Side-chain changes in a minibinder against an archaeal KEOPS complex component

The target was a component of the KEOPS complex from Archaea, with this sequence: MIHEIRGARAAIDDPEAVLRNAAAWAAGHGVEVLLADARAVVGRDHIESAVRHGERAKDQRAMATHTLAMESLLYLSGRRQIADAISVAGIRKGTTGVAVVVFGDTLAADFLEAMGWSADPTLLDAARKDLEVLGIREPERATVPRRREADLALERVALVDLEK

The starting design was an 86-residue minibinder: SNLTFRERVIEKIKNNMDKFNDEEQEIAEMVIEELKKVDGENEDLTLKEIKKKIKKVHAEARKKFGPRTLDSAFFKLFTLVLDVAN

Backbone model:
């Protein structure tokens, strides 16, 4: 499948309205869009792996949720249920950085323009991320060298298939 | 063929070993060996039981391999499991 991933600066006051606007845009273009709080993204490899797992689940008709966007959010958050995934990684009031996935080709820039958001790829970087957002705490972090702690988010993605 | 689901998963992994790099092949062999461990010679496993055994191997493999190798290996392994299940 083809997808595009962007970090975007935003100022979200009404996440429900943002989600409705994004869904309307996506429907009008025949694609799906995932919006996640960038605080839950621990490197580009992390969100790329989550999206690839979601796409594989769709391709193999093994999705636990109703949409590819929601399925990818399960993997991104490391959670087995969509309500938990939304709580961990969904956009919310006060979100200032959004991880955007457009499940389509050449549409991500148009989507950001439609939402009035500025691209900022550094929002996807593992640096300066608090791993506790994903529930990764000191005992788990101690199991790897400090320079590899961000890779624990990737490990959580892989485990979702074995737990859902 | 009259292979059980468990046996079909083992065969599928063996037939696709060339899609795994050296470290991933070691993990794949650990999964094959774990799937061979059944009580009685006619035991078959549900998909849920296969997942439990694979999760056990993940915990063991984690002691030797890093998260990127694990992510790549288990992605490939679970893809093959689902190919058999579908």
């Amino acid at each position: 499948m083809i997808h595009e991933i962007r970090g975007a600066r935003a100022a979200i006051d009404d996440p429900e309205a943002v989600l409705r606007n994004a869904a309307a845009w996506a429907a009008g273009h025949g694609v799906e869009v995932l919006l996640a709080d960038a605080r839950a993204v621990v490197g580009r490899d992390h969100i790329e792996s989550a999206v690839r797992h979601g796409e594989r689940a769709k391709d193999q008709r093994a999705m636990a949720t109703h949409t590819l966007a929601m399925e990818s959010l399960l993997y991104l958050s490391g959670r087995r249920q969509i309500a938990d995934a939304i709580s961990v990684a969904g956009i919310r009031k006060g979100t200032t950085g959004v991880a955007v996935v457009v499940f389509g080709d050449t549409l991500a820039a148009d989507f950001l323009e439609a939402m009035g958001w500025s691209a900022d790829p550094t929002l996807l970087d593992a640096a300066r991320k608090d791993l506790e957002v994903l529930g990764i705490r000191e005992p788990e972090r101690a199991t790897v060298p400090r320079r590899r702690e961000a890779d624990l988010a990737l490990e959580r993605v892989a485990l979702v298939d074995l737990e859902k | 063929s009259n292979l059980t689901f468990r046996e079909r998963v083992i065969e599928k992994i063996k037939n696709n070993m060339d899609k795994f790099n050296d470290e991933e092949q070691e993990i794949a062999e650990m999964v094959i060996e774990e799937l061979k461990k059944v009580d009685g010679e006619n035991e078959d496993l549900t998909l849920k039981e296969i997942k439990k055994k694979i999760k056990k191997v993940h915990a063991e493999a984690r002691k030797k391999f890093g998260p990127r190798t694990l992510d790549s290996a288990f992605f490939k392994l679970f893809t093959l499991v689902l190919d058999v299940a579908n």

All structures and all shifts in binding described here came from prediction, not from measurement.

The first step, R62→N in the binder's third helix, was computed to be strongly unfavorable. Arginine had lain against target E155, formed a salt bridge with it and hydrogen-bonded to target T143. The shorter, neutral asparagine kept only a hydrogen bond to E155, and binder D71 also lost touch with target L154. The site appeared to need charge, reach or both, and the starting design remained the incumbent.

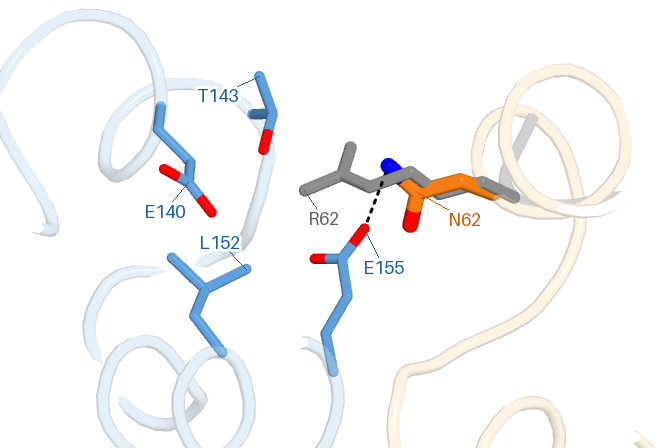
R62→N beside target E140, T143, L152 and E155, with the old side chain in gray, the new one in orange and target residues in blue. Only one of the repeated predictions is pictured each time, with dashes for its possible hydrogen bonds; some don't hold up in repeat predictions, and the text doesn't count them.

R62→K, at the same position, was computed to be unfavorable, though less severely. Lysine still lay along target E155 and paired with both it and target E140, but the hydrogen bond to T143 was missing. Positive charge therefore seemed to supply only part of what arginine offered, the rest perhaps coming from the broad hydrogen-bonding guanidinium group. R62 stayed.

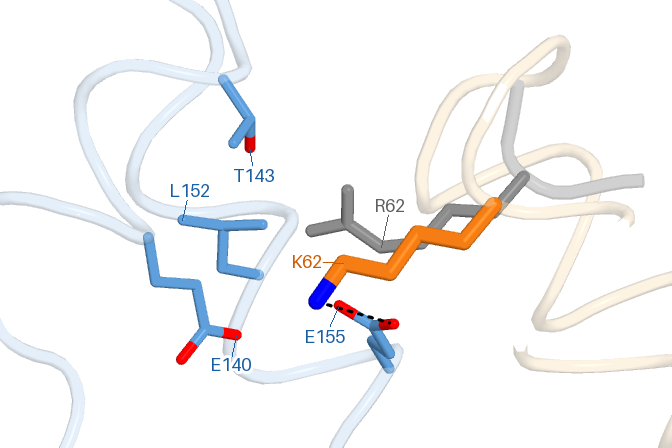
R62→K with target E140, T143, L152 and E155.

In the binder's fourth helix, R68→E gave a strongly unfavorable computed result and was rejected. Arginine had formed a salt bridge with target D45, whereas the glutamate variant could not be placed reliably on the target. Repulsion between carboxylates was a plausible cause, although no dependable structure was available to show it.

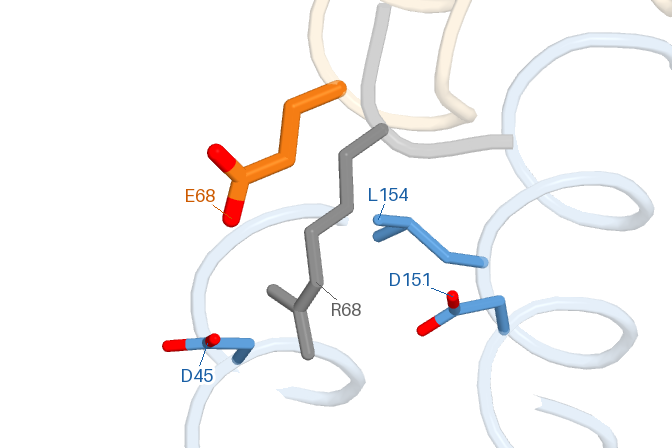
R68→E near target D45, D151 and L154.

Further along that helix, L82→Q was computed to be neutral. Leucine had rested against target Q60; glutamine did likewise and also reached target A62, while binder K51 gained contact with target D161. The extra contacts brought no predicted benefit, and leucine was retained.

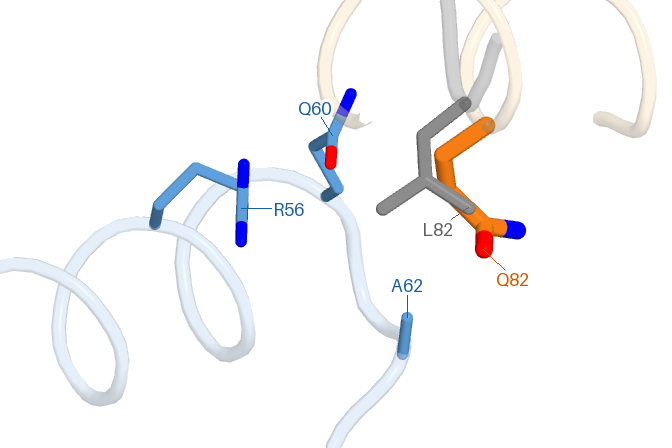
L82→Q alongside target R56, Q60 and A62.

The change I54→L, in the third helix, was computed to be favorable, and this variant became the incumbent. Both isomers packed against target L162, and elsewhere binder R68 now lay against its salt-bridge partner, target D45. Moving the side-chain branch away from the backbone may have suited the helix or the fit against L162, but the contacts alone did not settle the reason.

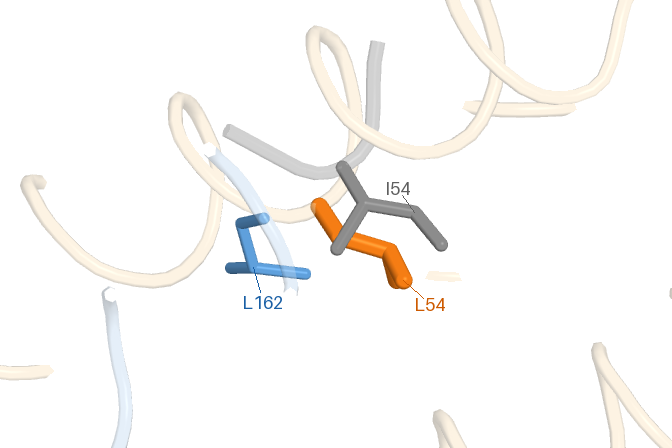
I54→L next to target L162.

One helical turn earlier, K51→F was computed to be highly unfavorable and was discarded. Lysine had laid its hydrocarbon stem against target L162 and donated a hydrogen bond to the backbone of target K164. The phenylalanine ring could make no such bond and only grazed L162. Binder H58 gained contact with L162, but this apparently could not replace a flexible side chain that combined packing with a polar tip.

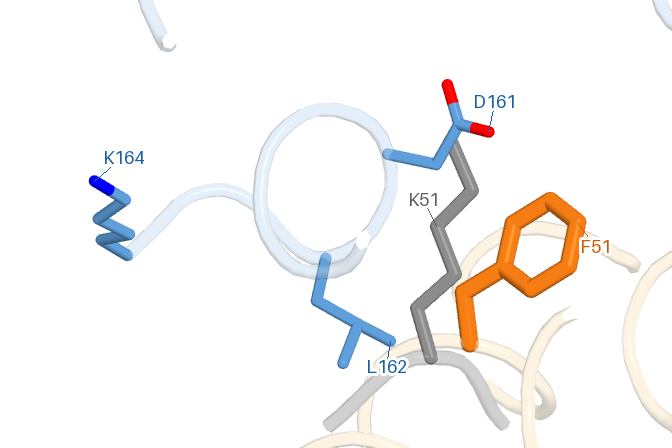
K51→F with target D161, L162 and K164.

The next step, G66→Y in the loop between the third and fourth helices, had a favorable computed effect. Glycine had made no lasting contact with the target, whereas tyrosine settled against target P145 and R148. Aromatic rings pair well with proline rings and arginine side chains, and this added surface probably outweighed the loss of packing between binder R68 and target D45. Y66 joined L54 in the incumbent.

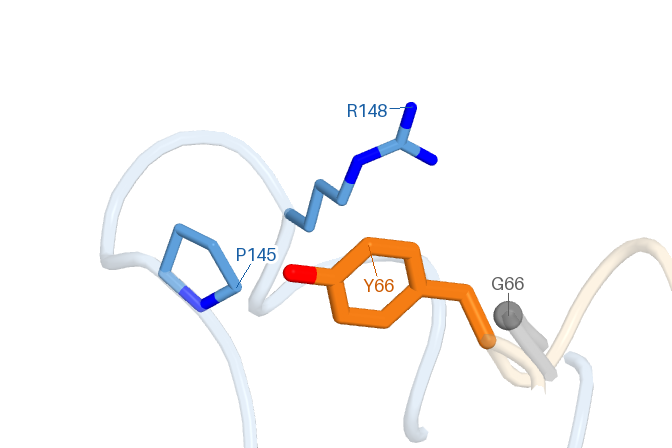
G66→Y beside target P145 and R148, with the earlier binder superimposed on the new pose.

D71→A, in the fourth helix, was computed to be favorable and was carried forward with L54 and Y66. In the incumbent, aspartate had sat against the nonpolar target A158 with no salt bridge to the target. Alanine packed against target L154 instead, and binder H58 gained a hydrogen bond to target E155. A small, helix-favoring residue probably avoided the cost of stripping water from a carboxylate on a nonpolar patch flanked by acidic residues.

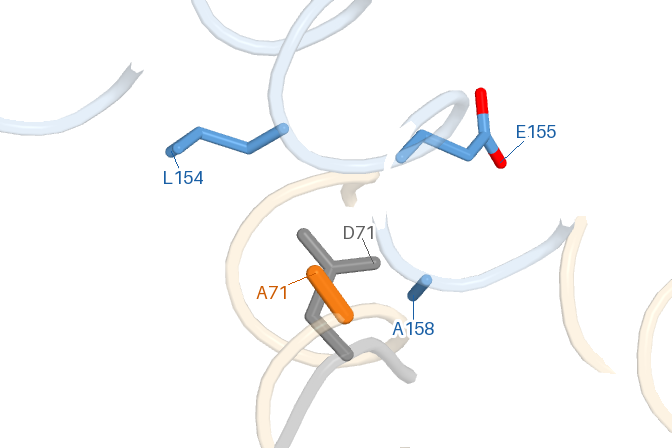
D71→A among target L154, E155 and A158.

The loop change V38→K made no appreciable difference to computed binding. Neither valine nor lysine held a stable contact with the target, so the added charge presumably had nothing there to act on. The incumbent stood.

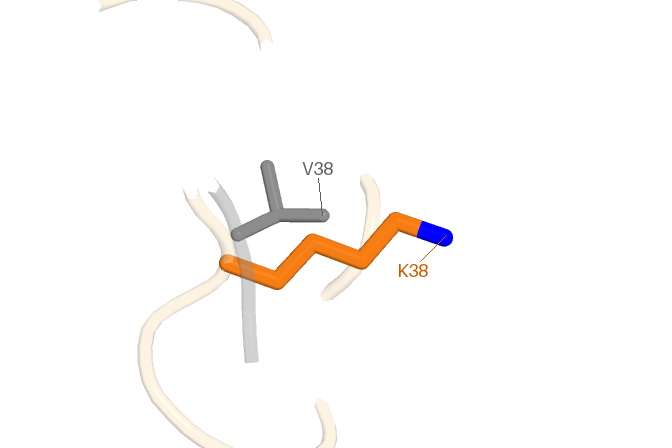
V38→K, with no target residue near enough to be shown.

Reversing a charge in the third helix, K52→E, was computed to be neutral and was not adopted. Neither side chain engaged the target consistently, although binder T79 picked up packing against target R56. The contrast with R68→E suggested that a charge mattered chiefly where it had a partner across the interface.

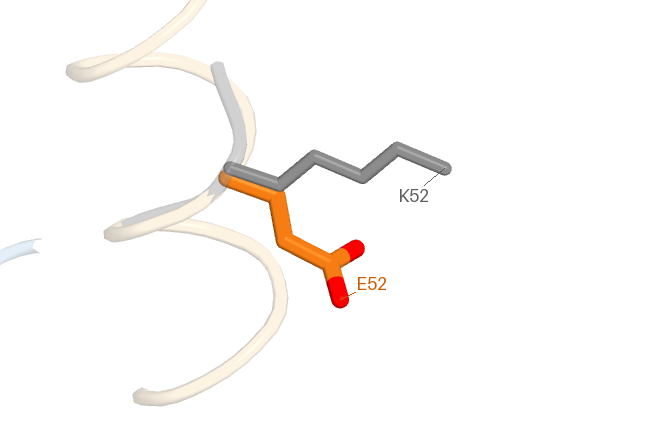
K52→E, with no target residue in drawing range.

Back in the loop before the fourth helix, Y66→R left computed binding about level. Arginine kept the packing against target R148 but lost P145, and it brought its positive charge close to target R147 and R148. The contacts did not explain why this cost so little. A large side chain reaching R148 may have mattered more than aromatic character. Tyrosine was kept.

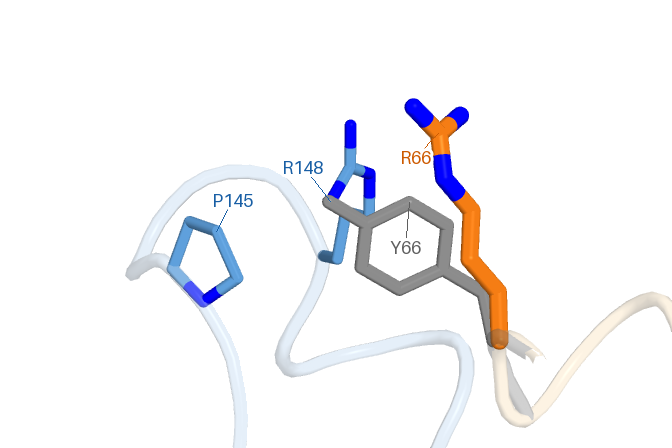
Y66→R near target P145 and R148.

F74→Y, in the fourth helix, was computed to be neither favorable nor unfavorable. Phenylalanine had only brushed target L162, while tyrosine made fuller contact, and binder F78 also came against that leucine. A polar hydroxyl may have had little to offer a hydrocarbon partner, and the incumbent kept F74.

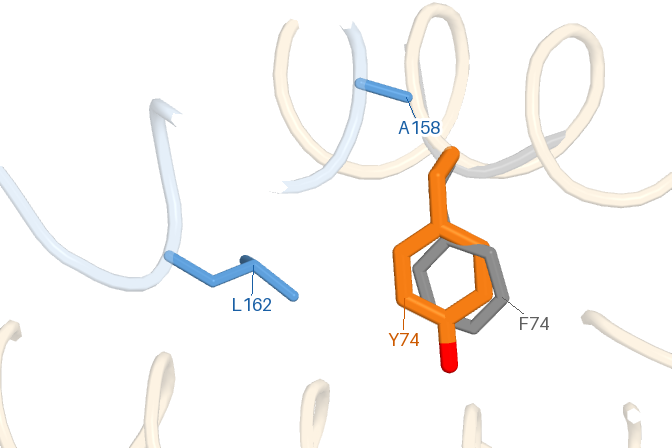
F74→Y with target A158 and L162.

For H58→L, in the third helix, the computed effect was negligible. Histidine had hydrogen-bonded to target E155 and packed against both E155 and target L159. Leucine touched only L159. A better nonpolar match may have offset the lost hydrogen bond, or that bond may have been worth little. H58 remained.

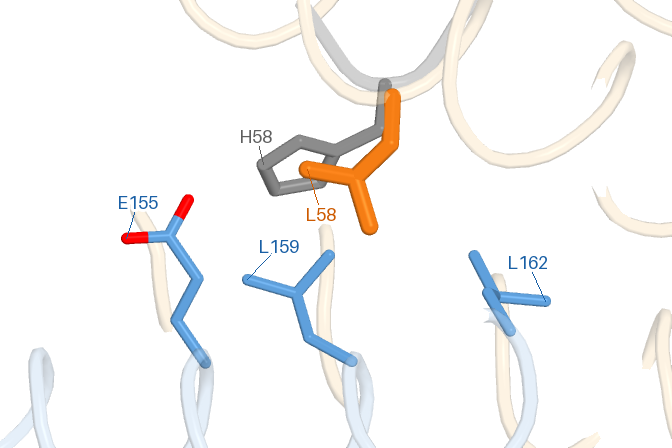
H58→L beside target E155, L159 and L162.

Near the end of the fourth helix, L82→M was computed to be neutral and was set aside. Leucine by then contacted target Q60 and A62, and methionine kept only Q60, while binder F78 and T79 gained packing against target L162 and R56, respectively. Taken with the earlier glutamine variant, this suggested a tolerant position where side chains of differing polarity could lie against Q60.

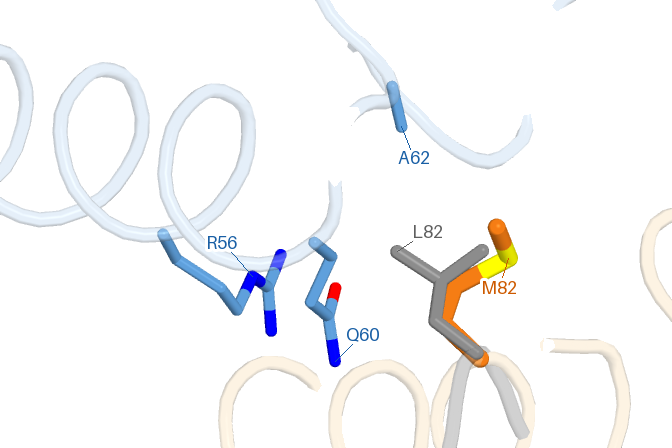
L82→M with target R56, Q60 and A62.

With H58→M, computed binding was again about equal to that of the incumbent, which stayed in place. Methionine preserved the packing against target E155 and L159 without histidine's hydrogen bond. Every residue tried here touched L159, so that contact, more than the hydrogen bond, seemed the likely role of the position.

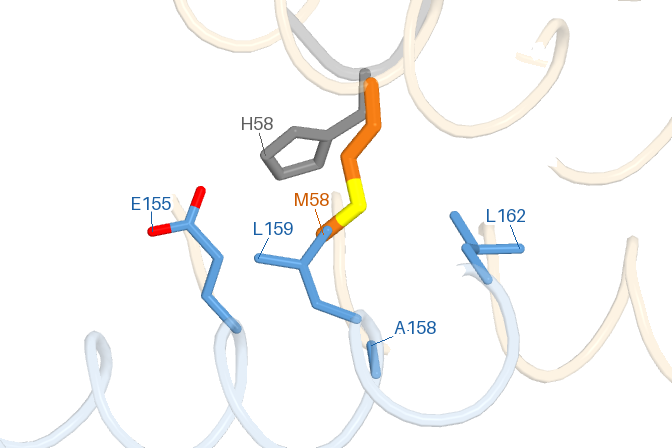
H58→M among target E155, A158, L159 and L162.

At the start of the fourth helix, P67→R was computed to be neutral overall. Proline had packed against target V144, D151 and E155. Arginine kept these, reached target L152, hydrogen-bonded to target T143 and formed a salt bridge with E155. However, binder R62 lost its own hydrogen bond to T143 and its packing against E155, and binder Y66 parted from target P145. The new arginine appeared to compete for partners that were already engaged, and proline was retained.

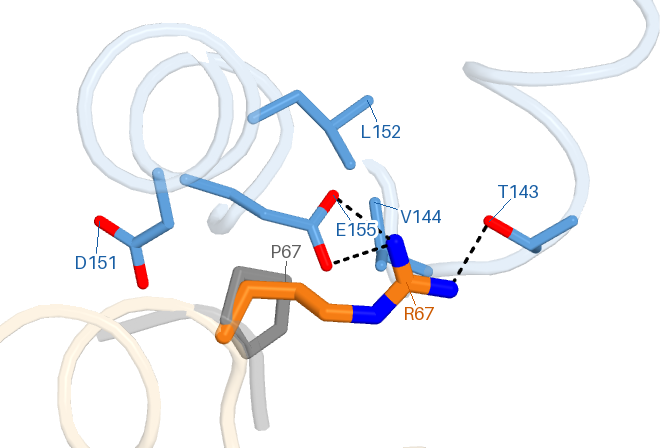
P67→R with target T143, V144, D151, L152 and E155.

The best design overall carried I54→L, G66→Y and D71→A. Its binding was computed to be far more favorable than that of the starting design, and its interface was predicted with confidence.

Its sequence was: SNLTFRERVIEKIKNNMDKFNDEEQEIAEMVIEELKKVDGENEDLTLKEIKKKLKKVHAEARKKFYPRTLASAFFKLFTLVLDVAN

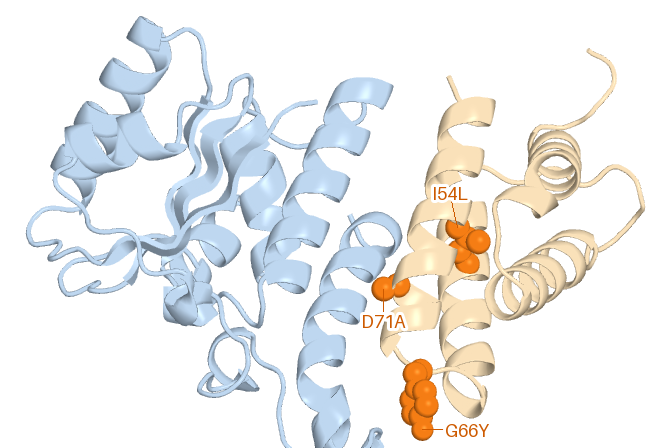
The whole final complex, with the target in pale blue, the binder in pale orange and the changed binder side chains L54, Y66 and A71 as orange spheres.

Against this target, the predictions favored long, basic side chains at binder positions 51, 62 and 68. K51 lay along target L162 and bonded to the backbone of target K164, R62 spanned target T143 and E155, and R68 paired with target D45 and D151 in the final model. They also favored leucine at 54 against target L162, a large side chain such as tyrosine or arginine at 66 against target R148, and a small nonpolar residue at 71 against target L154.

Binder position 58 accepted histidine, leucine or methionine against target L159, and positions 74 and 82 tolerated the changes tried. Other modelled contacts went untested: binder K55 paired with target E163, binder F75 packed against target H53 and R56, binder F78 met target D161, and binder T79, D83 and N86 hydrogen-bonded around target Q60. The predictions argued against phenylalanine at 51, a shorter residue at 62 even when positively charged, and an acidic residue at 68 or 71. They gave no reward for altering charges away from the interface, or for new contacts won at a neighbor's expense.